# Mutating a minibinder against a Phnomibacter hydrogenase maturation protease

The binder covers a largely helical surface of the hydrogenase maturation protease from Phnomibacter: a hydrophobic patch of isoleucine and leucines, bordered by glutamates, an asparagine and a tyrosine.

Target sequence: MKTTPHILVIGIGNSLRGDDAVGHWLADKIAADAHPFVTVQTMHQLHIEVLEQLQQYTHVMVIDAAIQNEPALLSAIAPQDTPAHAESHQADVVTLMQLHRNLYQQPIDWFTLRIAAQQFEMGTAISPACMQHAQTAYALWQQWLQQILNDSTL

Starting binder, 63 residues: SDDLPNTPEGRRMRIIRYRKLRRLERRLEALQAEGGHSGELSRDIANAIAEARRFMAEILRQL

This is the structural model for those sequences.
């Protein structure tokens, strides 16, 4: 059984606050690849209006800065996950996923791509360390996308 | 607030956005009425309804 993927990438962040811009930076890099089944949006934070646009997608990837030890971490969100996780952006993702599951009959696979960030001062650029982490995240994205595309043709 | 321009196209896009939000609100209200949800989900549904209504009110003020 084969299905055509339709992937929504949402880059979260604030371009005025150092490493908090990194989700937008990676989303913009992904948008520049211009892959035909990938749609990219950026926003400061998730909101419920996102739910109304999801009916045409099979996968949602939320990209955000995080305080974490891993340089980059790509994770699937399971239906049983709870918003008790410490990150506010991951908690928002779980809330939206659970609302979507209860509102619509078409399942979507949800993912986060978290990028280790350290510096959030107003008016600063993304730090060199965070930029290295973003390159790792981009590699994880490329591997993930290739796997999705390979599975869809089989 | 939205960043849509004050043009006929901008007004049309606001109307489209309003209709999508109203559809979402009605779905959330139907889900709430079914009942039987966990306390956390019940709270999230109620909060989502309030947020949808807030966005719709903002759009109406801009029309």
């Amino acid at each position: 059984m084969k299905t055509t993927p339709h992937i929504l990438v949402i880059g979260i962040g604030n371009s005025l606050r150092g490493d908090d811009a990194v989700g937008h930076w990676l989303a913009d890099k992904i948008a520049a690849d211009a892959h035909p089944f990938v749609t990219v949006q950026t926003m400061h934070q998730l909101h419920i209006e996102v739910l109304e646009q999801l009916q045409q997608y099979t996968h949602v990837m939320v990209i955000d800065a995080a305080i974490q030890n891993e340089p980059a971490l790509l994770s699937a969100i399971a239906p049983q996950d709870t918003p008790a996780h410490a990150e506010s952006h991951q908690a928002d993702v779980v809330t939206l996923m659970q609302l979507h599951r209860n509102l619509y009959q078409q399942p979507i696979d949800w993912f986060t791509l978290r990028i280790a960030a350290q510096q959030f001062e107003m008016g600063t650029a993304i730090s060199p360390a965070c930029m290295q982490h973003a390159q790792t995240a981009y590699a994880l994205w490329q591997q993930w996308l290739q796997q999705i595309l390979n599975d869809s043709t089989l | 607030s939205d960043d849509l321009p004050n043009t006929p196209e901008g007004r049309r896009m606001r109307i489209i956005r309003y209709r999508k939000l109203r559809r979402l609100e009605r779905r959330l209200e139907a889900l709430q009425a079914e009942g039987g949800h966990s306390g956390e989900l019940s709270r999230d549904i109620a909060n989502a309804i309030a947020e949808a209504r807030r966005f719709m009110a903002e759009i109406l003020r801009q029309l």

The binder's first helix lays Leu24, Leu28 and Leu31 along this patch, while its Arg17 and Arg23 form salt bridges with target Glu49 and Glu52, respectively. Its second helix meets target Ile48 and Thr95. Every structure and every effect on binding here comes from computation, not from experiment. Each variant is compared with the baseline, the best design so far, and all mutations are in the binder.

## Phenylalanine in place of Leu21, alanine in place of Arg23

With these first-helix mutations, computed binding goes down. In the baseline, Leu21 rests against target Glu49 and Arg23 pairs with target Glu52; the variant has no reliably predicted placement. Alanine cannot keep the salt bridge, and the ring may fit poorly, but their effects cannot be separated.

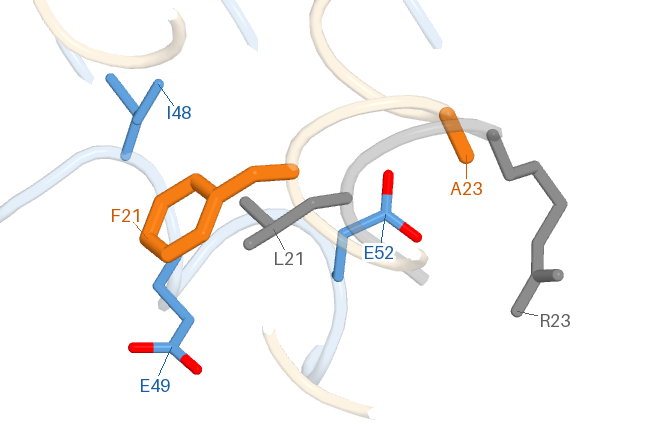
Phenylalanine in place of Leu21 and alanine in place of Arg23, with old side chains gray, new ones orange, and target Ile48, Glu49 and Glu52 blue. Dashes in these pictures mark polar contacts in a single prediction; some don't hold up in repeat predictions, and the text doesn't count them.

## Asparagine in place of Leu24, phenylalanine in place of Glu51

Computed binding goes down sharply for this pair. Binder Leu24 normally nestles among target Ile48, Leu51 and Glu52, and binder Glu51 leans on that same isoleucine from the second helix. The new contacts are uncertain. A polar amide on hydrophobic surface is a plausible cost, though the phenylalanine may contribute.

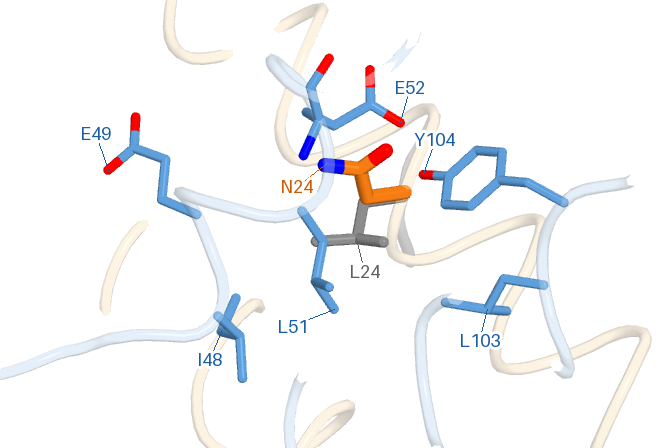
Asparagine in place of Leu24, overlaid on the baseline pose near target Ile48, Leu51 and Glu52.

## Glycine in place of Leu24, tyrosine in place of Ile45

Together these send computed binding far down, leaving no convincing arrangement of the complex. Glycine removes the leucine's packing and tends to destabilize helices. Binder Ile45, on the second helix, only grazes target Leu99, and there may be no room for tyrosine. Either could explain the loss.

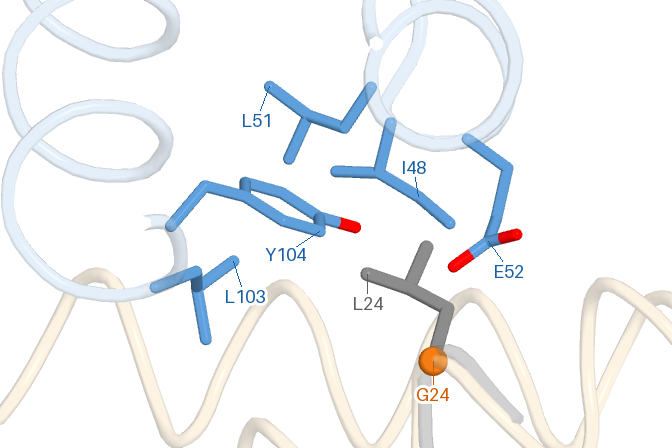
Glycine in place of Leu24, superposed on the baseline pose beside target Ile48, Leu51 and Glu52.

## Aspartate in place of Ala52

This mutation alone takes computed binding down steeply. Binder Ala52, on the second helix, just brushes target Ile48. The variant cannot be placed with confidence, but a carboxylate so near a hydrophobic side chain would probably lose water without gaining a partner. Even a light contact can restrict what a position accepts.

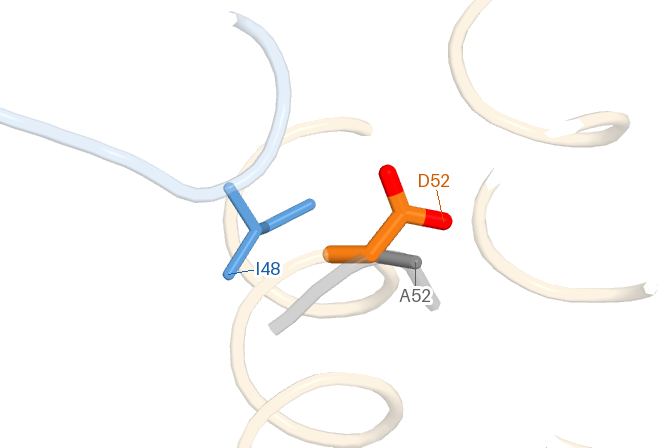
Aspartate in place of Ala52, laid onto the baseline pose next to target Ile48.

## Leucine in place of Phe55

Computed binding goes up. The phenylalanine on the second helix lies against target Ile48, whereas the leucine settles against target Glu49. A glutamate offers nonpolar methylene groups as well as a charge, and the smaller, branched side chain may fit this edge of the patch better. This variant becomes the baseline.

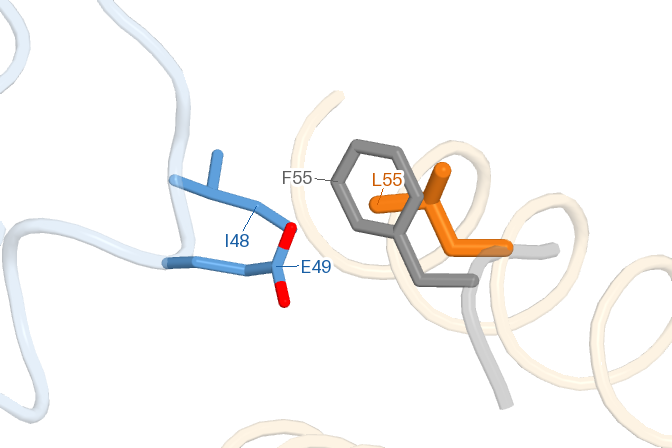
Leucine in place of Phe55, with target Ile48 and Glu49.

## Tyrosine in place of Leu24

Here computed binding goes a long way down. The leucine's contacts with target Ile48, Leu51 and Glu52 give way to an uncertain pose. With no second mutation, the loss belongs to position 24, where a long, rigid phenol probably cannot fit the space that leucine fills.

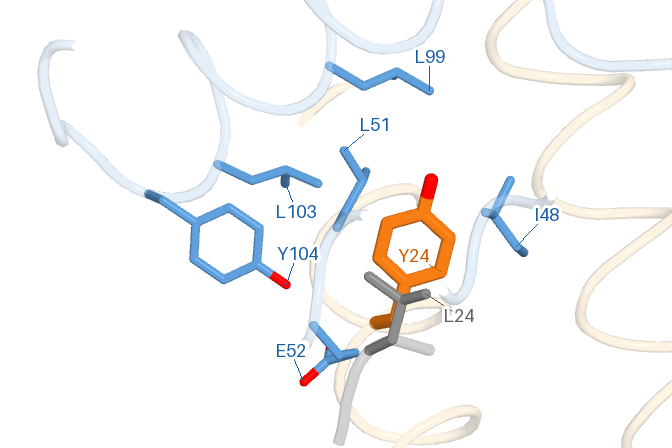
Tyrosine in place of Leu24, among target Ile48, Leu51, Glu52, Leu99, Leu103 and Tyr104.

## Lysine in place of Ala48

The lysine drives computed binding sharply down. Binder Ala48 sits on the second helix, just within reach of target Ile48 and Leu99. No dependable pose emerges for the variant; the likely difficulty is fitting a long, charged side chain into a narrow hydrophobic gap.

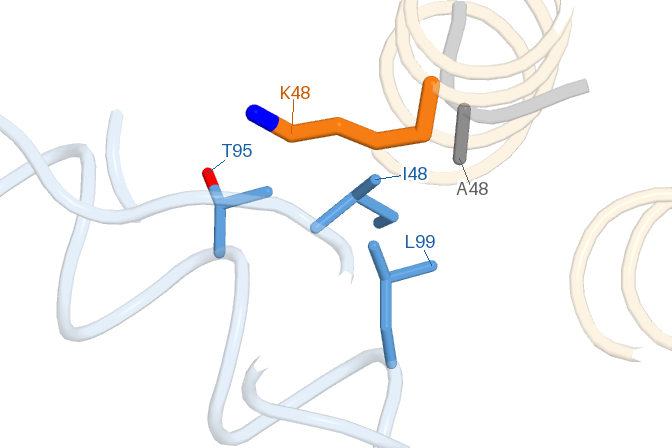
Lysine in place of binder Ala48, with target Ile48, Thr95 and Leu99.

## Glutamate in place of Arg27

When this first-helix charge is reversed, computed binding goes far down. In the current baseline, Arg27 forms a salt bridge with target Glu52 and lies against target Tyr104. The variant's contacts are unresolved, but glutamate would be expected to repel Glu52 and offer less surface to the ring.

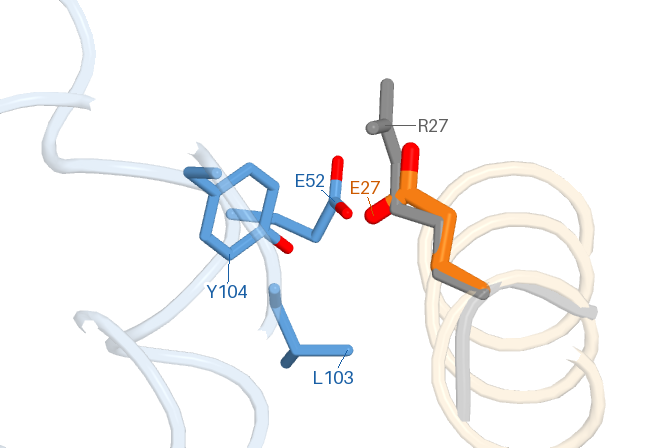
Glutamate in place of Arg27, overlaid on the baseline pose by target Glu52, Leu103 and Tyr104.

## Methionine in place of Ser1, phenylalanine in place of Leu55

This combination brings computed binding down. Binder position 1, in the terminal loop, makes no lasting target contact with either side chain. The restored phenylalanine trades leucine's contact with target Glu49 for target His47. Given the earlier single mutation at 55, the ring is the likelier cause, and Leu55 stays.

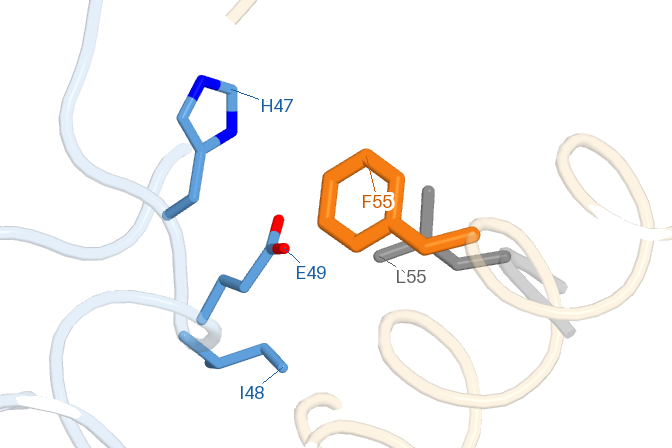
Phenylalanine in place of Leu55, beside target His47, Ile48 and Glu49.

## Tyrosine in place of Leu21, glutamate in place of Arg27

Computed binding goes down heavily. The baseline sets Leu21 against target Glu49 and Arg27 against target Glu52 and Tyr104, while the variant finds no trustworthy position. The charge reversal is very costly by itself, so this says little about the tyrosine.

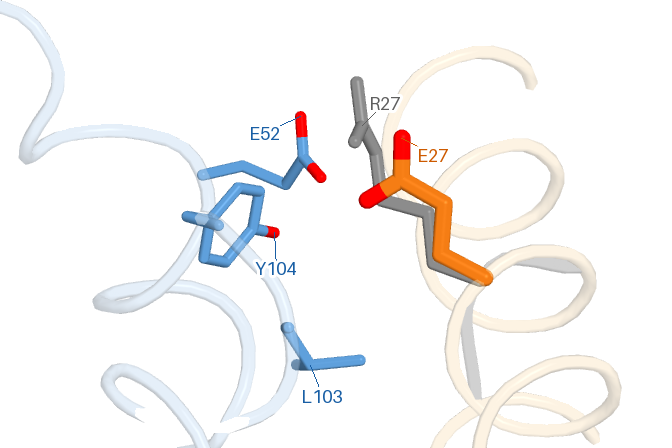
Glutamate in place of Arg27, with this variant laid onto the baseline pose near target Glu52, Leu103 and Tyr104.

## Phenylalanine in place of Leu24, valine in place of Leu41

With both mutations, computed binding goes down by a wide margin, and the pose is uncertain. Phenylalanine keeps position 24 hydrophobic but may crowd target Ile48, Leu51 and Glu52, as tyrosine presumably does. Valine shortens a second-helix side chain that only skims target Leu99 and Asn102, and may share the blame.

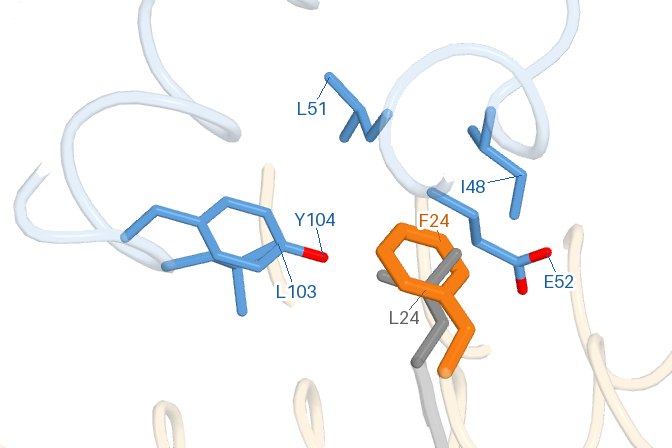
Phenylalanine in place of Leu24, surrounded by target Ile48, Leu51, Glu52, Leu103 and Tyr104.

## Isoleucine in place of Leu24, glutamate in place of Arg27

Again computed binding goes far down. Both original side chains touch target Glu52, and neither replacement can be located reliably. Isoleucine branches closer to the backbone and might pack differently, but the glutamate is enough to account for the result, so tolerance for isoleucine remains open.

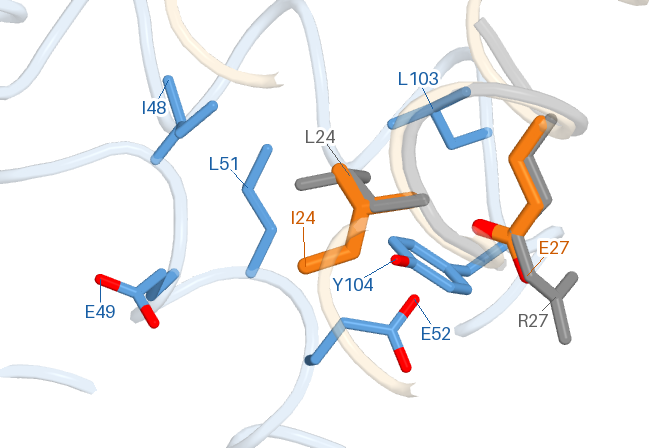
Isoleucine in place of Leu24 and glutamate in place of Arg27, superposed on the baseline pose near target Ile48, Leu51, Glu52 and Tyr104.

## Glutamine in place of Asp44, phenylalanine in place of Leu55

Computed binding holds about level. On the second helix, glutamine rests on target Thr95 as aspartate does, while position 55 again shifts from target Glu49 to His47. Since phenylalanine is otherwise the poorer choice there, removing the charge at 44 may compensate, although the contacts show no clear gain. The baseline is unchanged.

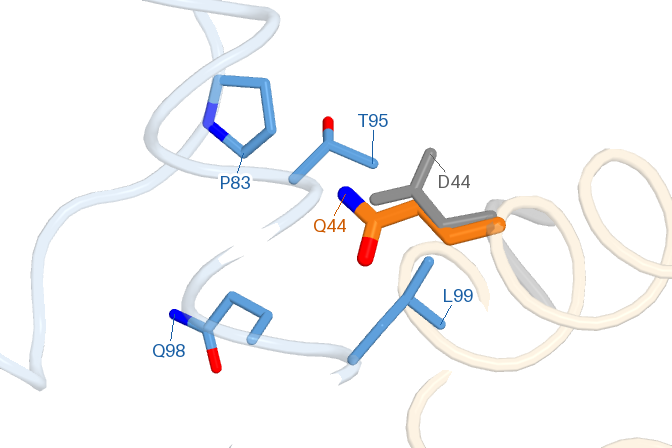
Glutamine in place of Asp44, with target Pro83, Thr95, Gln98 and Leu99.

## Serine in place of Asp2, phenylalanine in place of Leu41

For this pair, computed binding goes up. Where Leu41 scarcely reaches target Leu99 and Asn102, phenylalanine lies against both and extends to target Gln98. Binder position 2, in the loop, has no persistent contact before or after. The broader packing is the likelier explanation, though it is not isolated. Both mutations are carried forward.

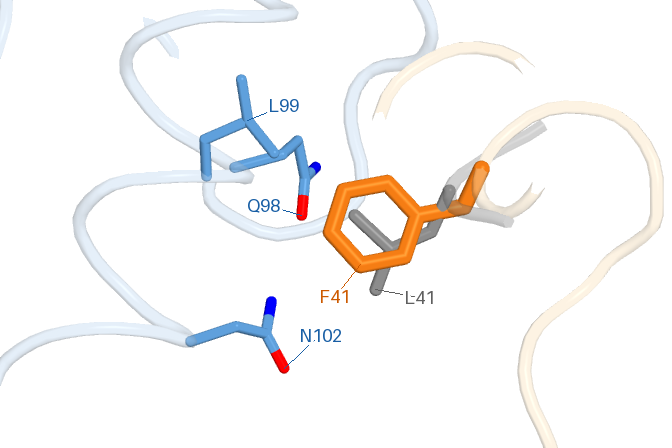
Phenylalanine in place of Leu41, alongside target Gln98, Leu99 and Asn102.

## Tyrosine in place of Glu25, serine in place of Asp44

These mutations move computed binding up. Neither side chain at 25, on the first helix, steadily engages the target. At 44, aspartate's packing against target Thr95 becomes serine's light touch on target Pro83 and Thr95, and binder Asn47 gains a hydrogen bond to the backbone of target Ala86. A small, neutral residue may let that loop approach, but the credit cannot be assigned to either mutation. Both enter the baseline.

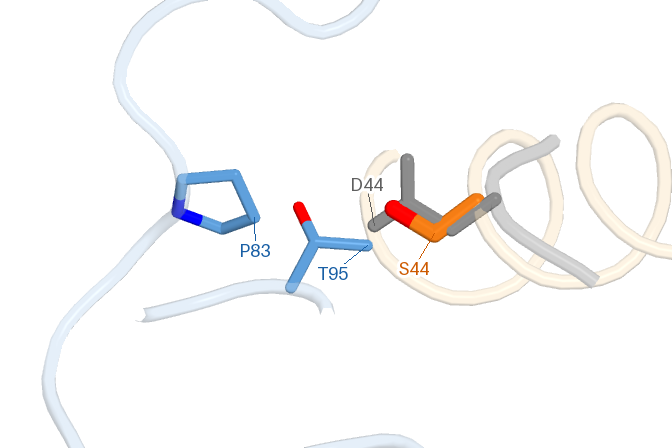
Serine in place of Asp44, near target Pro83 and Thr95.

## Histidine in place of Phe41, alanine in place of Arg43

Computed binding goes down greatly. Histidine stays against target Asn102 and hydrogen-bonds to it, but loses phenylalanine's packing with target Gln98 and Leu99. Alanine gives up the arginine's glancing contact with target Ala86 and Glu87. The new hydrogen bond apparently cannot repay these combined losses, and neither mutation is kept.

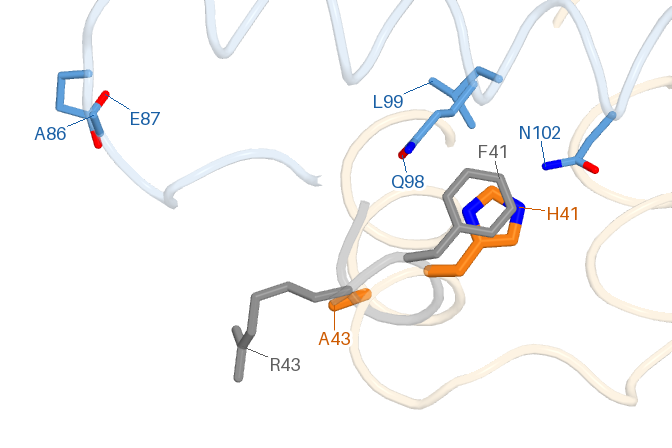
Histidine in place of Phe41 and alanine in place of Arg43, with target Ala86, Glu87, Gln98, Leu99 and Asn102.

## The resulting design and the target's preferences

The best design carries serine in place of Asp2, tyrosine in place of Glu25, phenylalanine in place of Leu41, serine in place of Asp44 and leucine in place of Phe55. Its computed binding is far above that of the starting binder, and its interface is predicted with confidence.

Final sequence: SSDLPNTPEGRRMRIIRYRKLRRLYRRLEALQAEGGHSGEFSRSIANAIAEARRLMAEILRQL

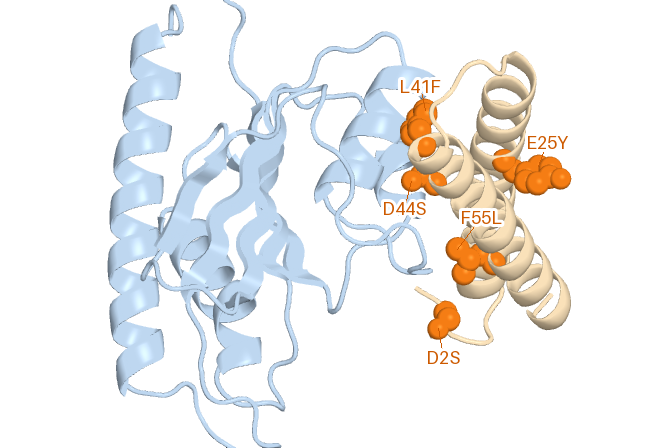
The whole final complex, with the target pale blue, the binder pale orange and side chains that differ from the start as orange spheres.

On the binder's first helix, the predictions favor a leucine ridge flanked by positive charge. Leu24 fits against target Ile48, Leu51 and Glu52, Leu28 and Leu31 cover target Leu103, and Leu21 meets target Glu49. Arg17 and Arg23 pair with the target's glutamates, while Arg27 now rests on target Tyr104 and hydrogen-bonds to the backbone of target Leu103. Positions 17, 28 and 31 are never varied, so their roles rest on modelled contacts alone.

On the second helix, the predictions favor phenylalanine at 41 against target Gln98, Leu99 and Asn102, leucine at 55 beside target Glu49, and small alanines at 48 and 52. Binder Glu51 leans on target Ile48 and binder Asn47 reaches the backbone of target Ala86. A neutral residue at 44 may also help.

The clearest things to avoid in the binder are tyrosine at 24, a negative charge at 27, and larger, charged side chains at 48 or 52. Paired mutations argue more tentatively against glycine, asparagine or phenylalanine at 24, and against exchanging the hydrophobic ring at 41 for a polar one.